Minibinder design against a translation elongation factor-like protein

The target was a translation elongation factor-like protein from Anaerolineaceae, possibly a single domain of it.

Target sequence: MEGKKVGEVVHYYDRISVAVIDVRGALKIGDTVHFLGHGSDFQQSISSMQIENEPILQANLGDMIALKTIKPVKRGTTLYVITD

Starting binder sequence: SEEIKRILARAVRILHRRLKENPEKSGEIEAEIEAFLQALKKNGLLNEDMLEIFYDAISAADEDFEDSLYFAIKLTNIPESKLEKLKKIAKKVQ

All structures and binding effects described here were computed, and none was measured.

The first step, T76→V in a binder loop, probably left recognition of the target intact, per the model. Threonine had only grazed the target's E52 and N53, and valine grazed E52 alone. The two side chains are similar in size, so the hydroxyl appeared to contribute little. The starting design remained the incumbent.

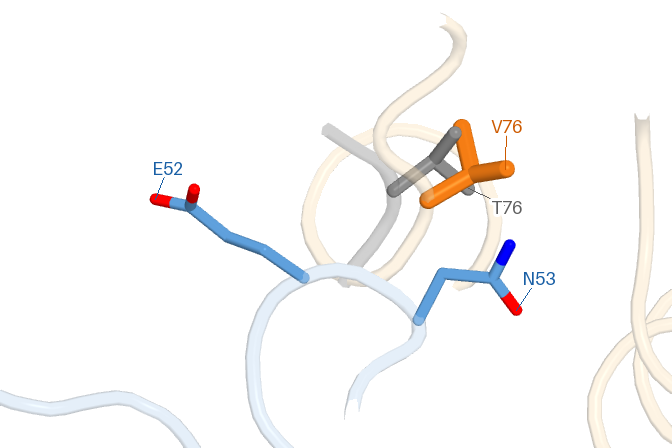
T76→V beside target E52 and N53, with the old side chain gray, the new one orange and target residues blue. Throughout, dashed lines are the polar contacts of just the one model drawn; the discussion ignores those that don't recur across predictions.

The next step tried F71→I with T76→L, and predicted binding dropped sharply. In the incumbent, F71 on helix 4 lay against the target's V10, H11, V20 and M64, a largely nonpolar strand surface suited to a broad ring. The variant could not be placed reliably on the target. Losing the ring was the likelier cause, given how little T76 touched, but the edits were not separated. Both were discarded.

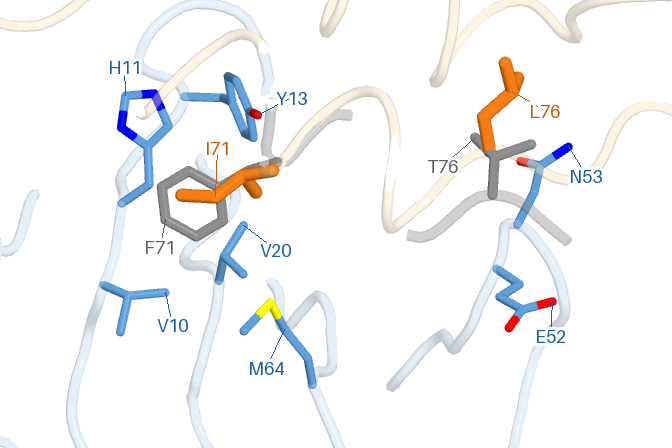
F71→I and T76→L with target V10, H11, V20, E52, N53 and M64.

Predicted affinity for the S59→M, L75→K variant went far down, and its placement was uncertain. Binder S59 had hydrogen-bonded to target R15. Binder L75 had rested on the target's M64, I65 and A66 while making backbone hydrogen bonds with target E52 and N53. Putting a charge on that nonpolar surface was plausibly costly, although methionine also removed the serine hydroxyl. Neither edit was kept.

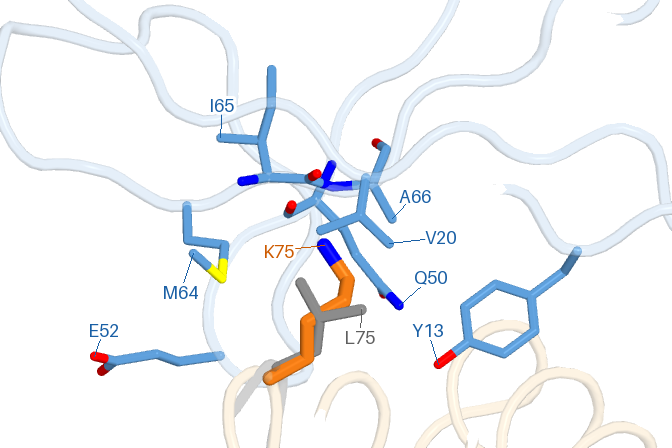
L75→K, with the variant laid onto the earlier design's pose, among target V20, E52, M64, I65 and A66.

Together, I53→Q, D67→R and N77→S were a large predicted loss for binding, again without a trustworthy bound structure. Binder I53 on helix 3 had supplied nonpolar contact with the target's Y13 and I16, D67 had brushed target H11, and N77 had hydrogen-bonded to target E52. A polar glutamine may have suited Y13 and I16 poorly, but any of the three edits could have contributed. The incumbent stood.

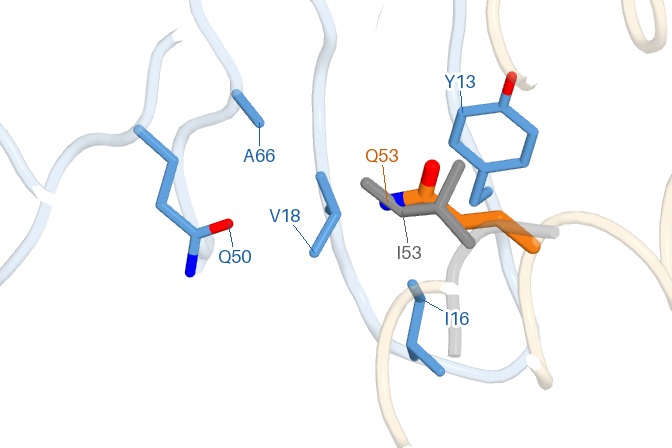
I53→Q near target Y13, I16 and V18.

With D56→Q on helix 3, the variant bound tighter than the incumbent in the model. Aspartate had lain against the target's Y13 and R15 and hydrogen-bonded to the R15 backbone. Glutamine retained all of this and added hydrogen bonds to target D14, including its backbone. Longer, uncharged and able to donate hydrogen bonds, it was probably a better neighbor for that acidic loop residue. This variant became the incumbent.

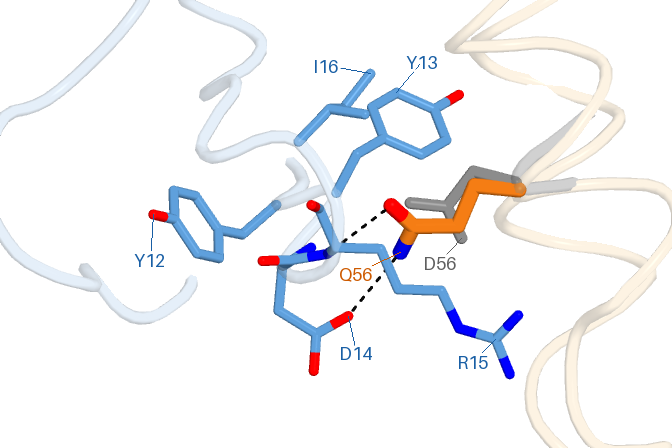
D56→Q beside target Y13, D14, R15 and I16.

Per the model, D67→E with N77→G probably enhanced recognition of the target. On helix 4, D67 had hardly reached the target's H11 and R75, whereas glutamate, one methylene longer, lay against H11 and hydrogen-bonded to it. Glycine gave up the contact of N77 with target E52 for a glancing approach, and binder K74 slipped away from target M64. The extra reach was an appealing explanation, but neither edit was tested alone. Both were carried forward.

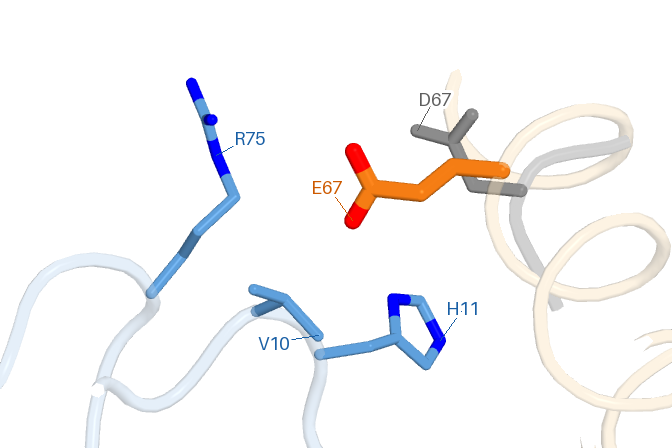
D67→E with target V10, H11 and R75.

When D49→L was tried on helix 3, binding rose, per the model. Aspartate had made a hydrogen bond to target Q50 and a salt bridge with target K68, and leucine kept only close contact with Q50. Elsewhere, binder S68 gained a hydrogen bond to target H11, and the backbone of binder N47 gained one to target N53. The lost polar bonds were evidently dispensable. Leucine's greater helix propensity may have helped seat the binder, and the edit joined the incumbent.

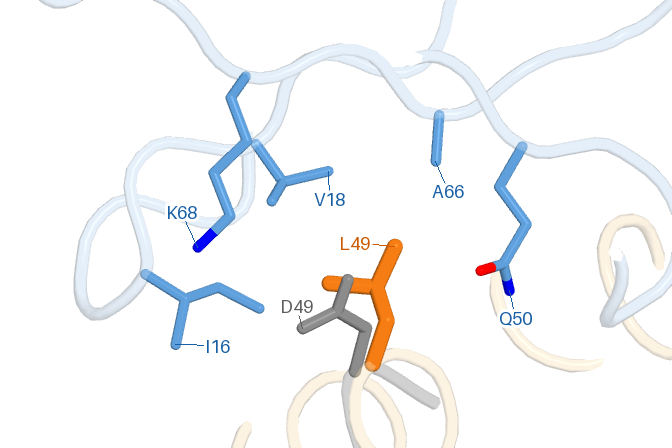
D49→L near target I16, Q50 and K68.

Predicted affinity for the L45→K variant stayed about the same. This binder loop residue hydrogen-bonded to target N53 through its backbone, which lysine did just as leucine had, so the side chain seemed to matter little. A hydrogen bond from binder S59 to target R15 appeared without evident benefit. The incumbent kept L45.

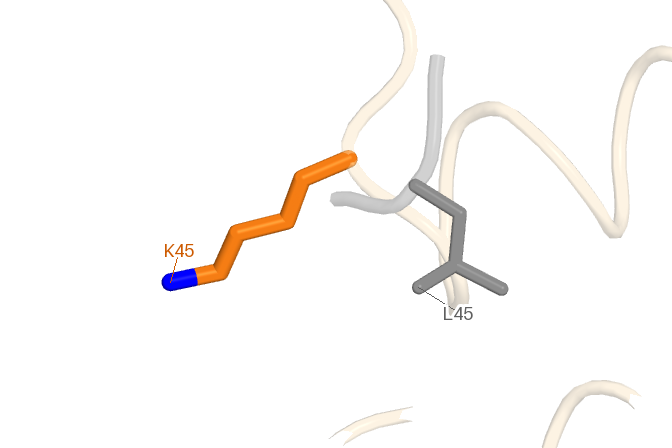
L45→K, with no target residue close enough to be drawn.

L75→R was a large loss for modelled binding. Arginine touched the target's V20 and A66 and hydrogen-bonded to the backbone of target Q50, E52 and M64, but leucine's backbone pairing with target E52 and N53 disappeared. Binder F71 also lost touch with target V20, and binder N47 lost its backbone bond to N53. As with the earlier lysine, a long, charged side chain appeared to fit this site badly, despite its new hydrogen bonds. L75 was retained.

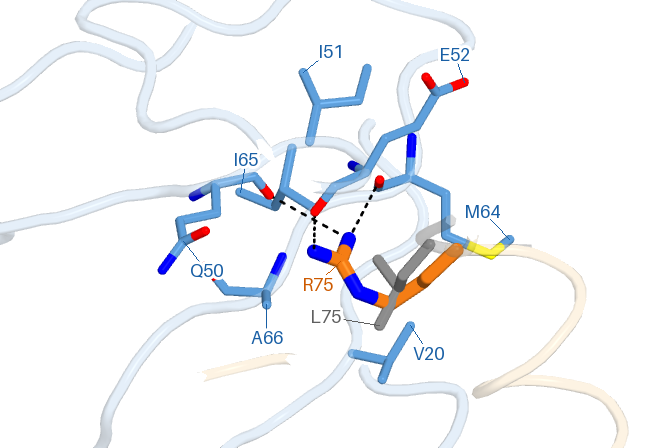
L75→R among target V20, Q50, E52, M64 and A66.

The variant carrying L49→E, E52→K and Q56→V was predicted to bind about as well as the incumbent. Binder E49 only skimmed the target's Q50 and K68, and binder K52 leaned on target I16 as glutamate had. V56 gave up the hydrogen bonds to target D14 and R15 but lay against target Y13 and I16. Gains and losses may have cancelled, and the result showed that L49 and Q56 were replaceable in this combination. None of the edits was adopted.

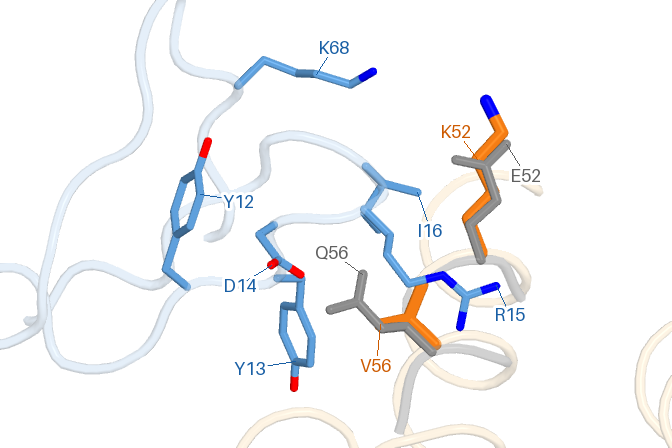
Q56→V and E52→K with target Y13, D14, R15, I16 and K68.

Per the model, M50→T, E52→R and K74→V together probably improved recognition of the target. Binder T50 kept methionine's contact with target N53 and added a hydrogen bond to it. Binder R52 stayed against target I16. V74 settled onto target M64, which lysine had scarcely reached, while binder L75 lost its own contact there. A hydroxyl beside an amide and a nonpolar group beside methionine both made chemical sense, though credit could not be divided. All three edits entered the incumbent.

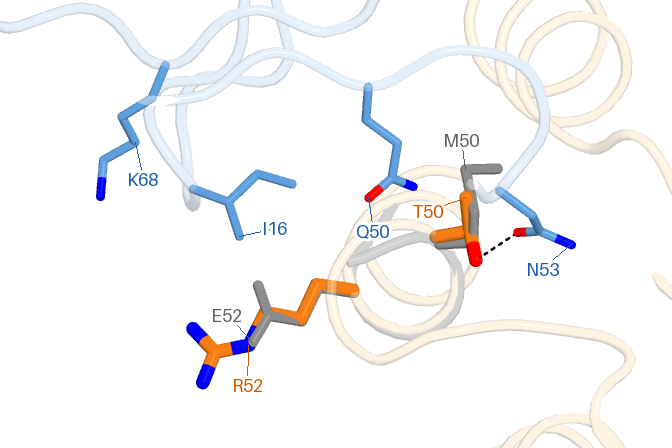
M50→T and E52→R near target I16, Q50, N53 and K68.

With N47→T in the binder loop, predicted binding dropped. Asparagine had hydrogen-bonded to target Q50 and to the backbone of target N53. Threonine kept the Q50 bond and still touched N53, but no longer bonded to its backbone, probably because a short hydroxyl side chain could not bridge the sites as the amide had. N47 stayed.

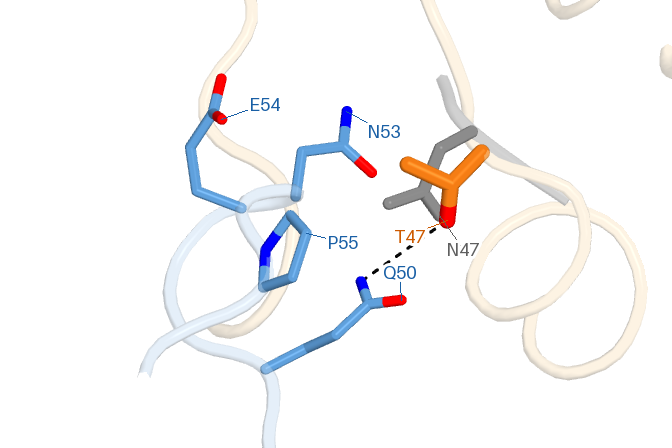
N47→T with target Q50, N53, E54 and P55.

Predicted affinity for the F71→Y, L75→F variant went down. Tyrosine covered the same target residues as F71. F75 spread onto the target's V20, I51 and M64 in addition to I65 and A66, but kept backbone pairing only with target N53, losing it with E52. Binder I53 also parted from target I16. The added bulk may have displaced the binder, although the tyrosine hydroxyl could have shared the blame. Both edits were dropped.

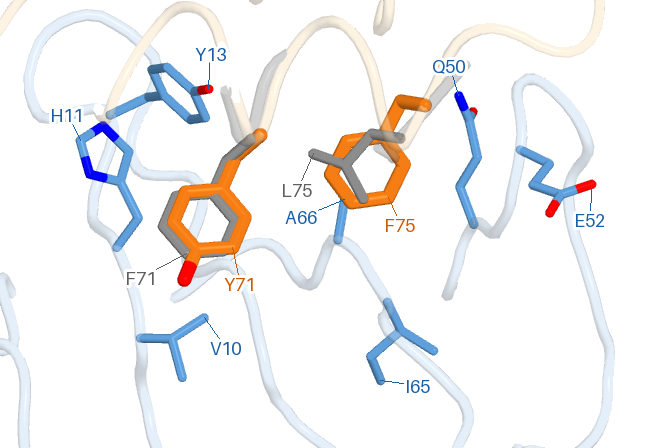
L75→F and F71→Y with target V10, H11, Y13, E52, I65 and A66.

The combination L49→D, Q56→E and L75→F was a large predicted loss for binding. Binder D49 made only faint contact with target Q50. Binder E56 still bonded to the backbone of target D14 and R15, but lost the D14 side-chain bond and brought a negative charge near that acid. F75 again lacked backbone pairing with target E52. The outcome was consistent with the earlier predicted gains from removing acids at binder positions 49 and 56, without isolating any edit. The incumbent was unchanged.

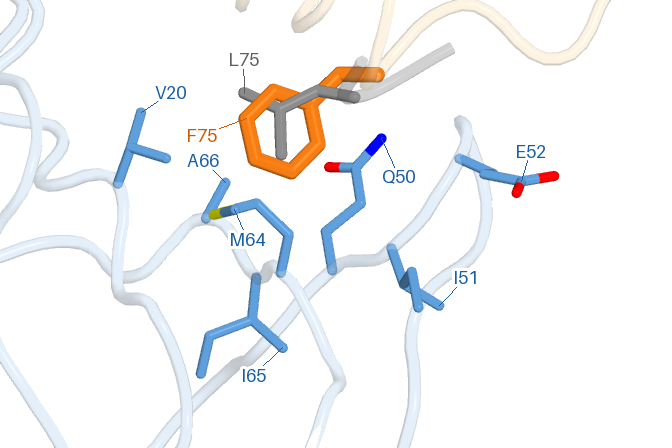
L75→F among target V20, I51, E52, M64, I65 and A66.

Compared with the incumbent, the N47→A variant bound more weakly in the model. Alanine still touched target N53 and bonded to it through the binder backbone, but the side-chain hydrogen bonds to target Q50 and the N53 backbone were gone. Taken with the threonine result, this suggested that the asparagine amide mattered, and it was kept.

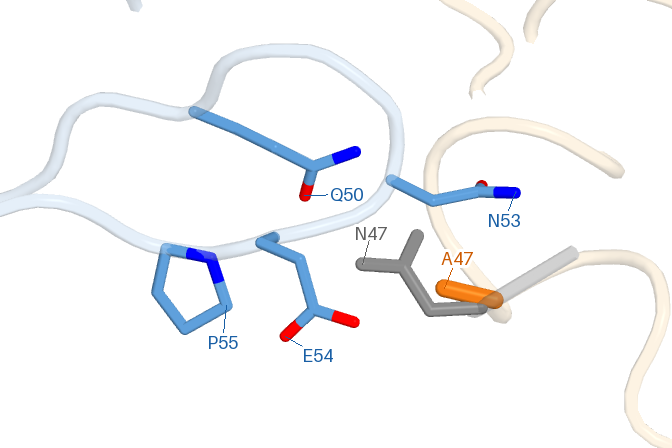
N47→A with target Q50, N53, E54 and P55.

Per the model, L45→A, I53→L and Q56→T together probably impaired recognition of the target. Binder A45 preserved the backbone bond to target N53. L53 touched target Y13 but lost I16, and T56 touched only Y13, giving up target D14 and R15. Unlike the earlier V56, threonine gained no contact with I16, so a weakened hold on this target loop was a plausible cause. The edits were not kept.

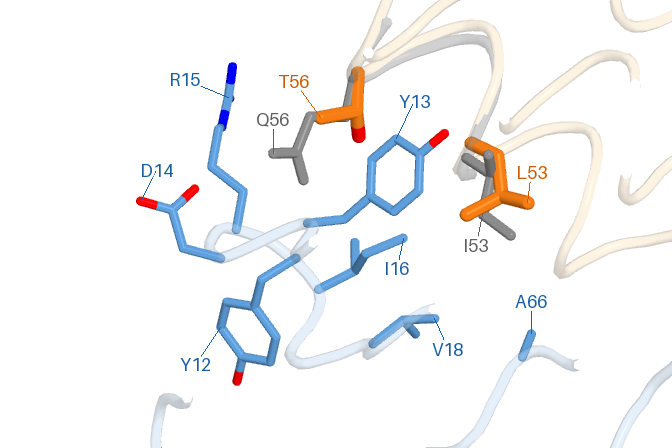
Q56→T and I53→L with target Y13, D14, R15 and I16.

The best design overall carried D49→L, M50→T, E52→R, D56→Q, D67→E, K74→V and N77→G. It was predicted to bind far better than the start, with a confidently modelled interface.

Final binder sequence: SEEIKRILARAVRILHRRLKENPEKSGEIEAEIEAFLQALKKNGLLNELTLRIFYQAISAADEDFEESLYFAIVLTGIPESKLEKLKKIAKKVQ

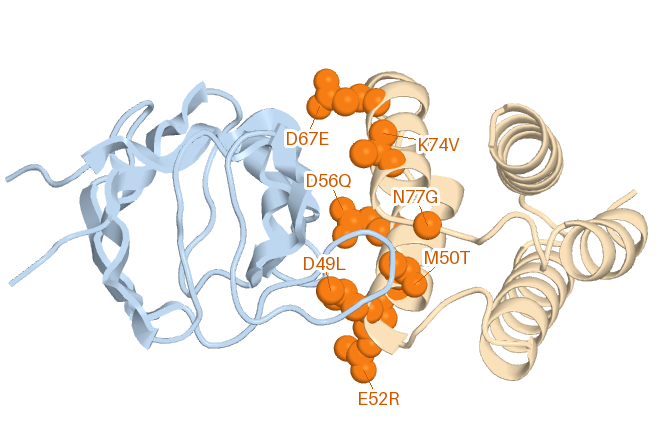
The whole final complex, with the target pale blue, the binder pale orange and side chains that differ from the start as orange spheres.

For this target, the predictions favored nonpolar side chains on the strand surface, with hydrogen bonds around its edges. On helix 4, that meant phenylalanine at binder position 71 over target V10, H11, V20 and M64, and leucine at 75 over target I65 and A66, its backbone paired with target E52 and N53. On helix 3, it meant isoleucine at 53 against target Y13 and I16, and glutamine at 56 reaching target D14 and R15. Asparagine at 47 was preferred for bridging target Q50 and N53, and leucine at 49 outperformed aspartate.

Binder T50, R52, E67, V74 and G77 had support only in combination, with E67 ending up hydrogen-bonded to target H11 and in a salt bridge with target R75. Binder positions 45 and 76 each tolerated a lone substitution. The predictions argued against arginine at 75, and against shortening N47 or returning to aspartate at 49 or 56. Less directly, they disfavored lysine or phenylalanine at 75 and replacement of F71 or I53. Extra contacts brought no predicted benefit in variants where L75's backbone pairing was disrupted.